Engineer: The target is the biofilm development protein YmgB/AriR from Rhizobium: MARDDFAANDAPLQNEDIVICKRVFDHICAAEHVRGDDACDELATLIIRLYQRGVTNEHSLEQLLARIAKKQR

The starting antibody Fv is: VH: EVQLVQSGAEVKKPGESLKISCKGSGYISIFSAIGWVRQMPGKGLEWMGMIYPHLGQTYYSEKFKVQVTISADKSISTAYLQWSSLKASDTAMYYCARSSGGSSNALDYWGQGTLVTVSS VL: DIVMTQTPLSLSVTPGQPASISCRSSQSVVDSSGRTSLHWYLQKPGQSPQLLIYEGSNRFSGVPDRFSGSGSGTDFTLKISRVEAEDVGVYYCMQGLDITLTFGQGTKVEIK

Here is the predicted structure of the unmutated complex.
Amino acid sequence: MARDDFAANDAPLQNEDIVICKRVFDHICAAEHVRGDDACDELATLIIRLYQRGVTNEHSLEQLLARIAKKQR
Amino acid sequence: EVQLVQSGAEVKKPGESLKISCKGSGYISIFSAIGWVRQMPGKGLEWMGMIYPHLGQTYYSEKFKVQVTISADKSISTAYLQWSSLKASDTAMYYCARSSGGSSNALDYWGQGTLVTVSS
Amino acid sequence: DIVMTQTPLSLSVTPGQPASISCRSSQSVVDSSGRTSLHWYLQKPGQSPQLLIYEGSNRFSGVPDRFSGSGSGTDFTLKISRVEAEDVGVYYCMQGLDITLTFGQGTKVEIK
């Protein structure tokens, strides 16, 4: 079970959380051609929000975010 | 575009404290980190650690985690490297560098270096 | 820690000739998505290091095309097709996998 799958929380990100979130960010940016400061910040913020709300599996995050990025195209 | 400007050279005595700075200009994303790299005279590069200024998270190389403190003030886009008690062996060039926002952690932009000399 | 081993540690090259530098990691520096977290830097005399090649084979902005990177997994090579006087300096490989970064020992390249 990741840190807290049942509720959103505002706990500080631990080292391993940052690594997972950065890897997801990188994969989505490459796959969906996310560019520009504002778009990158929006994606990063969304990744952190979803992670803190309990979506802590890297693959699950990537799949969800890929769908969101494609819909917003 | 992205520039990192470090504080000037320092000449200190053993036992003194020191805090050197690295001021960034240009865009630094939520997942970008500012890392510190030591180069002892005539030696290679050693990664000391890094901080994510917007997240407040700091990582240290095991070698350095009890020897220095890395911090940041995001309101002025500045990262810091700090010693509470300098040793002669801390004599070195210290670089700051930006770790890109991606998972590969390329150090794409570097400061000009801060020479720290610690002598009795 | 991932140990990065460079060979040779010193290289003396006739101008216009090729140069090749090897970097070996103690374990794979490729992440779960297949991204290579291996980068090459040049530190010219009296200067800060500068990024040359990122993620194994991509030239950073402004880097001449005589520089190329290749390799996979644990074995990487930087090649300079025709060494020029301005290429003198110390070359470093670095792995950036996860949250711990490590440099190779450096390879000093000079003109003979």
């Amino acid at each position: 079970m990741a840190r807290d799958d049942f509720a959103a929380n505002d706990a500080p990100l631990q080292n391993e959380d940052i690594v997972i979130c950065k890897r997801v960010f990188d994969h989505i940016c490459a796959a969906e051609h996310v560019r520009g400061d504002d778009a990158c910040d929006e994606l990063a913020t969304l990744i952190i929000r979803l992670y803190q709300r309990g979506v802590t599996n890297e693959h699950s995050l990537e799949q969800l975010l890929a769908r969101i990025a494609k819909k917003q195209r | 575009e992205v520039q990192l400007v470090q504080s000037g050279a320092e000449v200190k005595k053993p036992g003194e404290s020191l805090k050197i700075s690295c001021k960034g200009s240009g865009y630094i994303s939520i997942f970008s980190a500012i890392g510190w790299v030591r180069q002892m005279p005539g030696k290679g590069l050693e990664w000391m650690g890094m901080i994510y200024p917007h997240l407040g998270q700091t990582y240290y190389s095991e070698k350095f985690k009890v020897q220095v403190t890395i911090s940041a003030d995001k309101s002025i886009s500045t990262a810091y490297l700090q010693w509470s008690s300098l040793k002669a062996s801390d004599t070195a060039m210290y670089y700051c560098a930006r770790s890109s926002g991606g998972s590969s952690n390329a150090l794409d932009y570097w400061g000009q270096g801060t020479l720290v000399t610690v002598s009795s | 820690d991932i140990v990065m081993t460079q060979t040779p540690l010193s290289l003396s090259v006739t101008p216009g000739q090729p140069a090749s530098i090897s970097c070996r990691s103690s374990q794979s520096v490729v992440d779960s998505s297949g991204r290579t977290s291996l980068h090459w830097y040049l530190q010219k005399p009296g200067q800060s290091p500068q990024l040359l090649i990122y993620e194994g084979s991509n030239r950073f902005s402004g880097v001449p095309d005589r520089f190329s990177g290749s390799g996979s997994g644990t074995d990487f090579t930087l090649k300079i097709s025709r060494v020029e006087a301005e290429d003198v300096g110390v070359y470093y490989c670095m792995q950036g996998l996860d949250i711990t970064l490590t440099f190779g020992q450096g390879t000093k390249v000079e003109i003979k």

Analyst: Every structure and binding effect here is a model prediction, and none should be taken as an experimental result.

Engineer: Numbering each chain sequentially, with H: for heavy, L: for light and no prefix for the target, what does L:D31S in CDR-L1 do?

Analyst: It is predicted to stabilize the complex greatly and becomes the baseline. The start has no reliable placement, whereas this candidate settles with serine grazing R23. So faint a contact suggests that removing the negative charge matters more than anything serine adds.

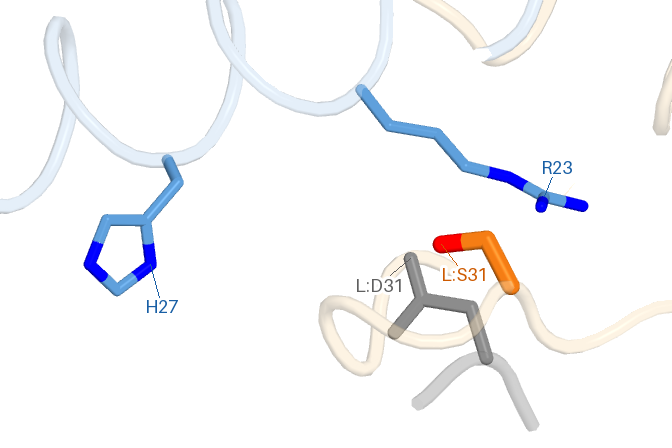
L:D31S near R23 and H27, with the old side chain gray, the new one orange and target residues blue. In every panel, a dashed line is a polar contact in that particular model; the description keeps to bonds found in a majority of the models.

Engineer: What about H:N105R in CDR-H3?

Analyst: That is expected to hurt badly. The asparagine hydrogen-bonds to K22, and with arginine the binder cannot be placed confidently. A longer, positive side chain probably sits poorly beside that lysine.

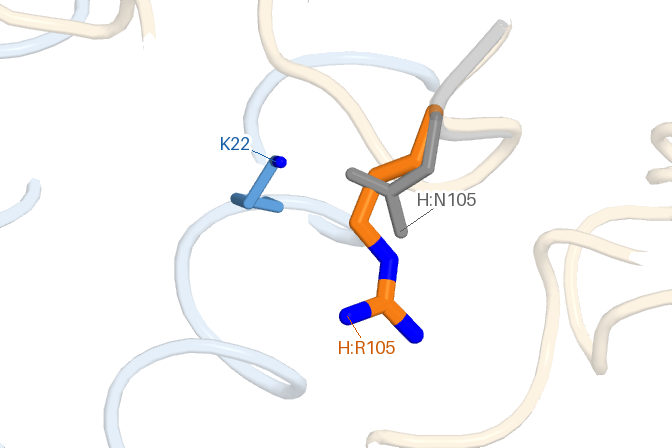
H:N105R laid onto the earlier design's pose, beside K22.

Engineer: And H:Y52S+L:S32R, in CDR-H2 and CDR-L1?

Analyst: The pair is predicted to destabilize the complex strongly. Arginine trades a hydrogen bond to E58 for salt bridges with E58 and E62, but the tyrosine's packing against I18 and K22 disappears, along with its K22 hydrogen bond. Those losses may outweigh the charge pairing, though neither replacement is isolated.

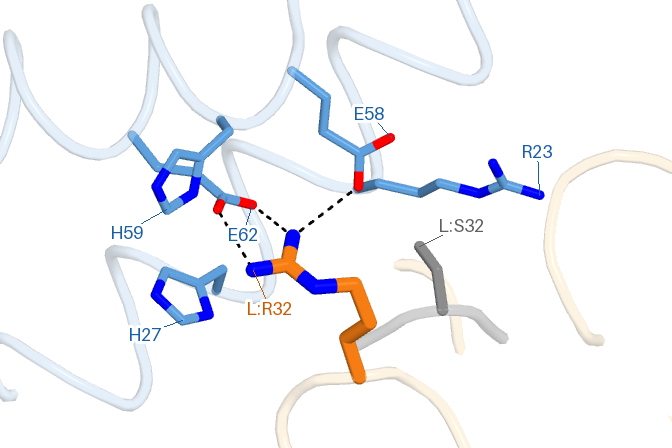
L:S32R with R23, E58 and E62.

Engineer: How does H:Y59F in CDR-H2 fare?

Analyst: Predicted stability is essentially unchanged, so the baseline stays. Either ring rests against N15 and I18, suggesting the hydroxyl is dispensable.

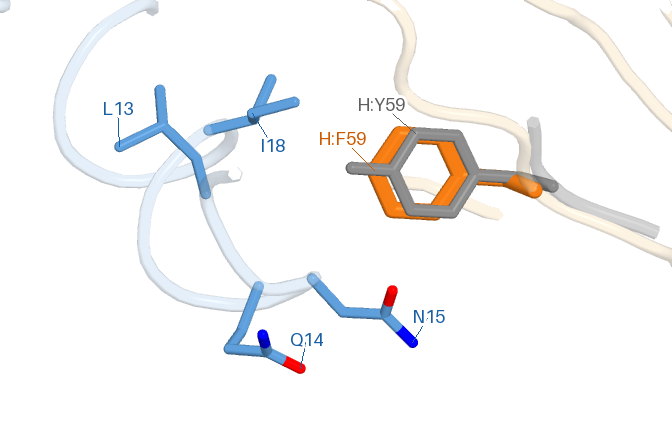
H:Y59F beside N15 and I18.

Engineer: What happens with L:I99T in CDR-L3?

Analyst: It is expected neither to help nor to hurt. Threonine only brushes N15 and V19, where isoleucine packs, and the salt bridge between L:D98 and R23 goes. These contacts apparently contribute little.

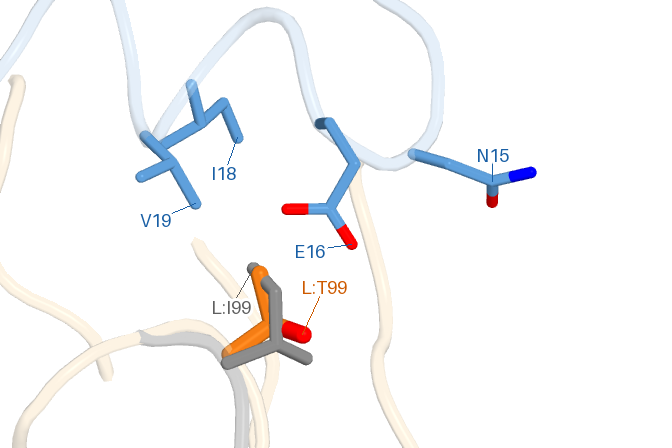
L:I99T beside N15 and V19.

Engineer: And L:S32T in CDR-L1?

Analyst: The prediction is neutral again. A hydrogen bond to E58 gives way to a glancing contact with R23, while H:Y27 gains a bond to the D37 backbone. The E58 bond may be minor or compensated.

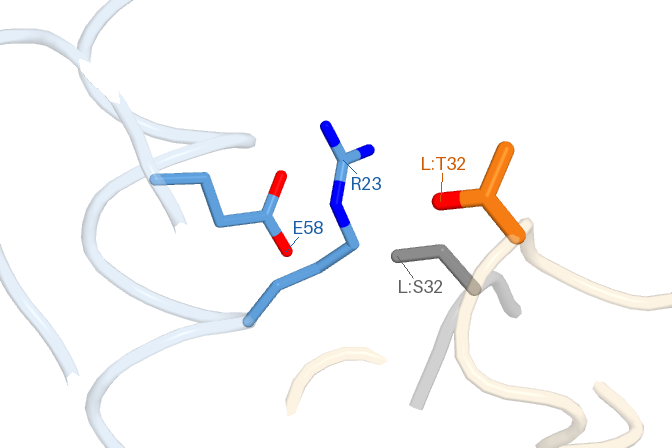
L:S32T with R23 and E58.

Engineer: What does H:L55F+H:Q57Y do in CDR-H2?

Analyst: This candidate is expected to hurt severely. In the baseline, leucine lies against F6 and I18, and glutamine against P12 and L13. With both aromatics, no dependable pose emerges. Crowding is plausible, but either replacement could be responsible.

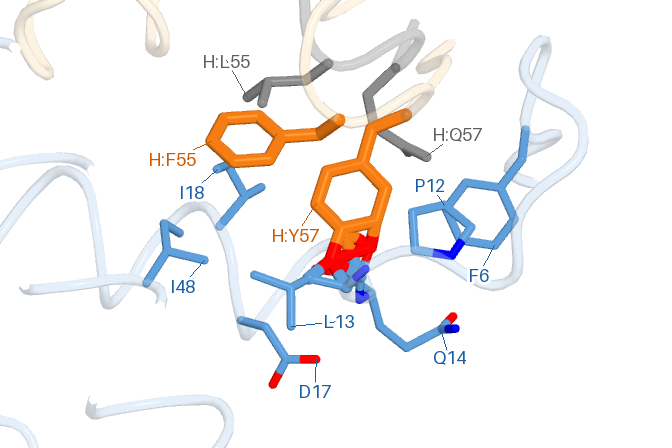
H:L55F+H:Q57Y with F6, P12, L13 and I18.

Engineer: How about H:G101P in CDR-H3?

Analyst: It is predicted to stabilize the complex and joins the baseline. Glycine only skims K22 and F25, whereas proline sets its ring against F25. That nonpolar contact, perhaps with a stiffer loop, seems to outweigh lost light-chain contacts with E58 and V19.

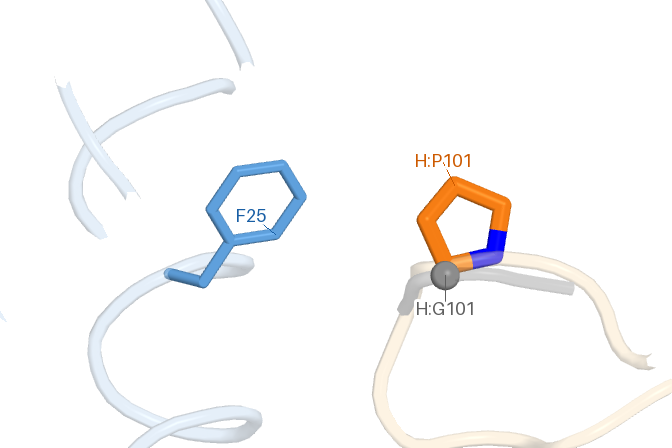
H:G101P beside F25.

Engineer: And H:H54G in CDR-H2?

Analyst: That is expected to hurt. Histidine leans against R3, while glycine makes no lasting contact, and the hydrogen bonds from H:F31 and H:Y52 to K22 also vanish. Glycine may loosen the loop as well as leaving a gap.

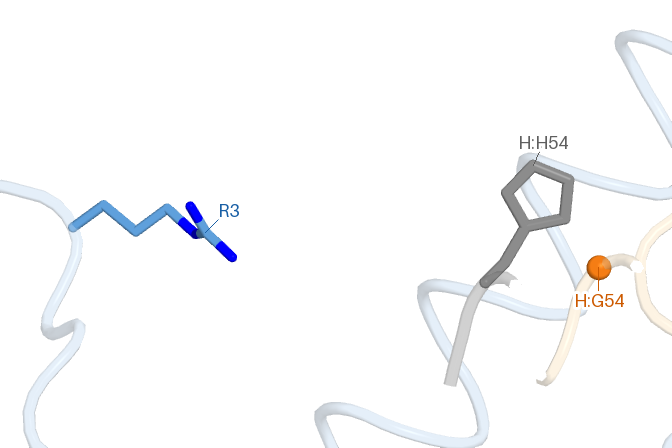
H:H54G beside R3.

Engineer: What comes of H:S29R+H:I30M in CDR-H1?

Analyst: Marked destabilization is predicted. Where serine hardly reaches D41, arginine forms salt bridges with D37, D38 and D41. Methionine keeps A44 and reaches I48, but gives up isoleucine's packing with R3 and D41 and its backbone hydrogen bond to D41. Together they may unseat the loop despite the complementary charges.

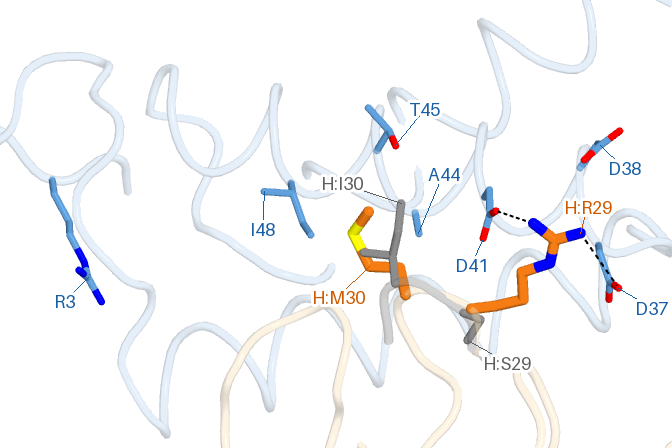
H:S29R+H:I30M with D37, D38, D41, A44 and I48.

Engineer: What about H:F31W in the same loop?

Analyst: It is predicted to destabilize the complex greatly. Phenylalanine nestles among I18, C21, K22, F25, A44 and I48, with its backbone hydrogen-bonded to K22. Tryptophan leaves the binder without a convincing placement, probably because it is too large for this mostly nonpolar pocket between helices.

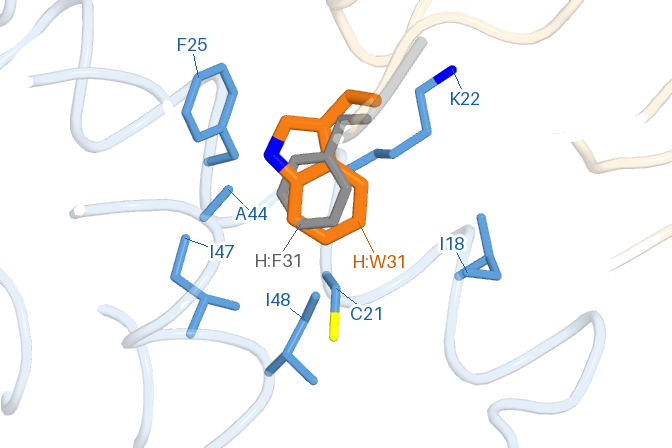
H:F31W among C21, K22, F25, A44 and I48.

Engineer: And H:I30Y next door?

Analyst: This one is expected to hurt a great deal. Tyrosine retains the backbone bond to D41 and the A44 contact, but exchanges packing with R3 and D41 for I48. H:F31 and H:Y52 lose their K22 hydrogen bonds, so the bulkier ring may displace its neighbors.

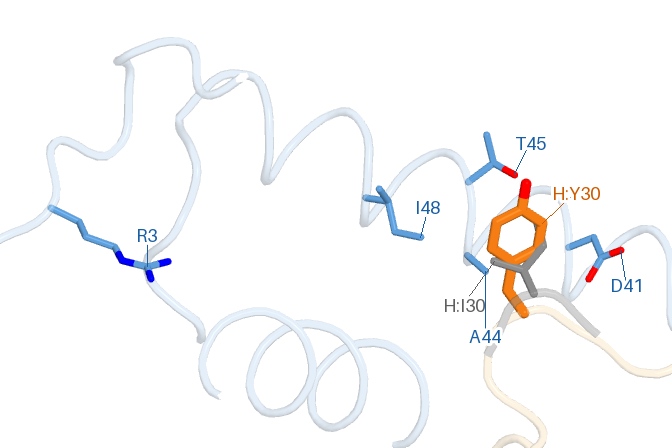
H:I30Y with R3, D41, A44 and I48.

Engineer: How does H:F31M compare with the baseline?

Analyst: It is predicted to destabilize the complex, though less than tryptophan. Methionine reaches most of the same pocket but loses I18 and the backbone bond to K22. A flexible chain presumably fills the space less well than a flat phenyl ring.

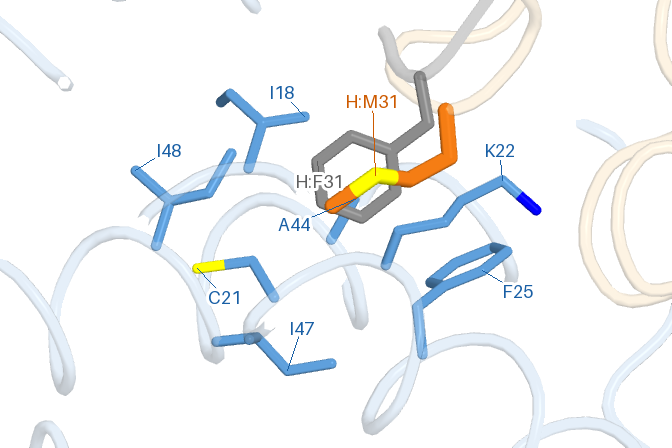
H:F31M among I18, K22, F25 and I48.

Engineer: What about H:Y59F+L:S37Y, in CDR-H2 and CDR-L1?

Analyst: The pair is expected to help, and both enter the baseline. Serine has no steady target contact, whereas the new tyrosine lies against D26 and hydrogen-bonds to it. Phenylalanine keeps N15 and I18. The pose shifts: H:Q57 and the H:T58 backbone bond to N15, and H:P101 meets C40, while H:F31 and H:Y52 lose their K22 bonds. Since H:Y59F alone is neutral on an earlier baseline, L:S37Y is the likelier cause, though it never appears alone.

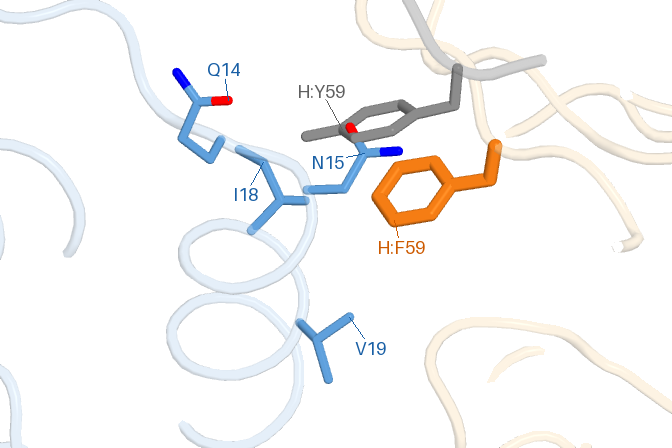
H:Y59F with Q14, N15, I18 and V19.

Engineer: And L:L97Y in CDR-L3?

Analyst: No real change is predicted, so leucine stays. Both residues rest against R23 and hydrogen-bond to it through their backbone, which may explain why the side chain matters little.

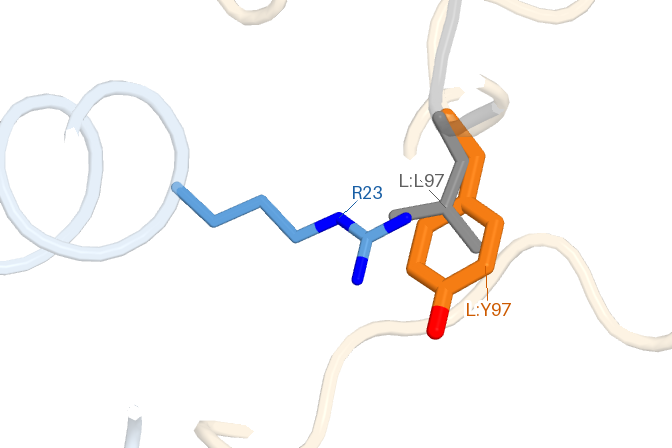
L:L97Y beside R23.

Engineer: What does the adjacent L:D98W do?

Analyst: Expected stability stays about level. In this pose aspartate only grazes R23, and tryptophan does no more, so its extra surface seems to go unused.

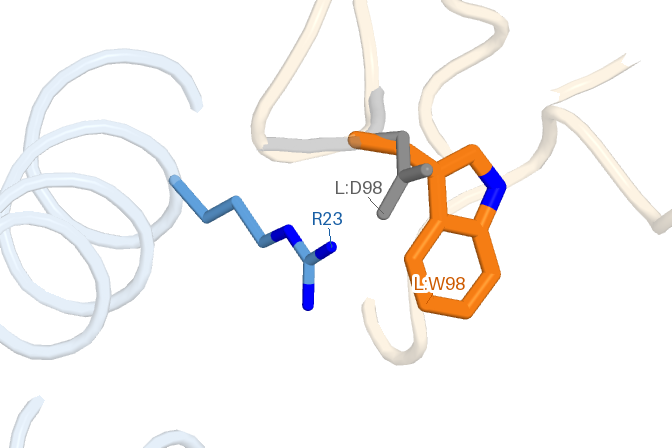
L:D98W beside R23.

Engineer: How about H:Y52Q in CDR-H2?

Analyst: That replacement is expected to hurt. Tyrosine presses against I18, which glutamine scarcely reaches, and H:Q57 loses its bond to N15. The broad ring probably suits the nonpolar isoleucine better than a polar amide does.

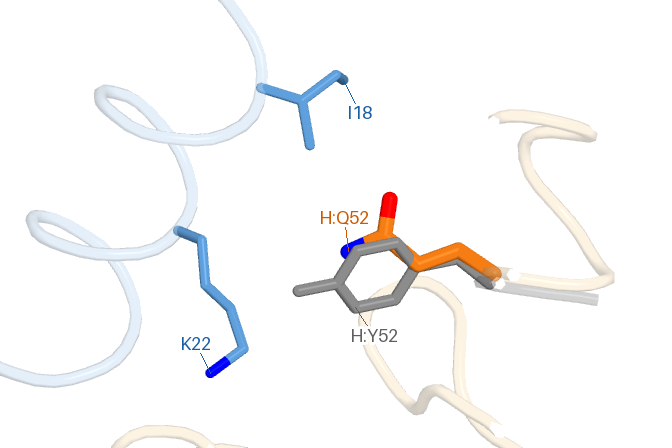
H:Y52Q with I18 and K22.

Engineer: And L:S33F in CDR-L1?

Analyst: It is predicted to make little difference, and the baseline stands. Serine contacts H27, while phenylalanine also covers V24, E58, H59 and E62. The contacts do not explain why this wider footprint brings no gain.

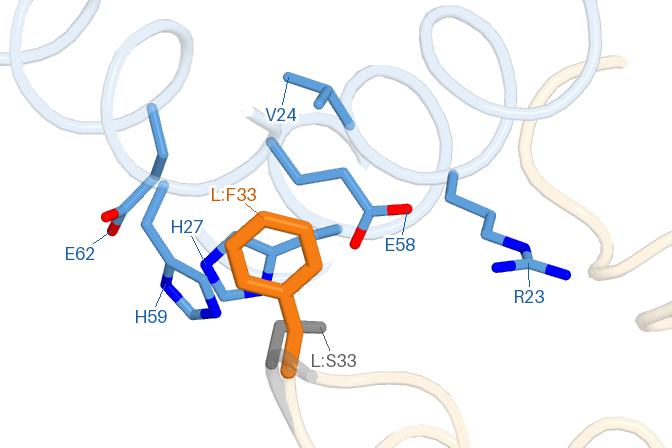
L:S33F with V24, H27, E58, H59 and E62.

Engineer: Which candidate ranks highest overall?

Analyst: L:D31S+H:G101P+H:Y59F+L:S37Y, which is predicted to form a far more stable complex than the start, with a confidently modelled interface: VH: EVQLVQSGAEVKKPGESLKISCKGSGYISIFSAIGWVRQMPGKGLEWMGMIYPHLGQTFYSEKFKVQVTISADKSISTAYLQWSSLKASDTAMYYCARSSPGSSNALDYWGQGTLVTVSS VL: DIVMTQTPLSLSVTPGQPASISCRSSQSVVSSSGRTYLHWYLQKPGQSPQLLIYEGSNRFSGVPDRFSGSGSGTDFTLKISRVEAEDVGVYYCMQGLDITLTFGQGTKVEIK

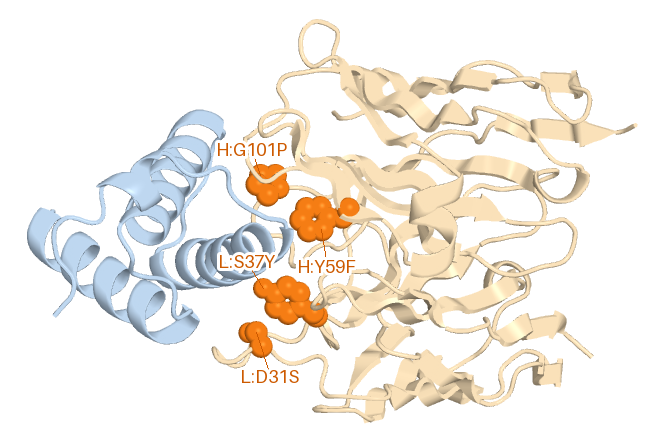
The whole final complex, with the target pale blue, the binder pale orange and side chains that differ from the start as orange spheres.

Engineer: What does this target want from a binder?

Analyst: The predictions favor closely fitted nonpolar contacts with its helices: phenylalanine at H:31 in the pocket around F25 and I48, isoleucine at H:30 beside D41 and A44, proline at H:101 against F25, and aromatic rings at H:52 and H:59 against I18. Around these, they favor uncharged polar residues: asparagine at H:105 bonding to K22, serine rather than aspartate at L:31, and probably tyrosine at L:37 bonding to D26.

They disfavor larger rings at H:30 or H:31, methionine at H:31, paired aromatics at H:55 and H:57, arginine at H:105, and removing the rings at H:52 or H:54. The single replacements at L:32, L:33 and L:97 through L:99 change little, and added salt bridges are not expected to rescue a candidate that disturbs the heavy chain's fit.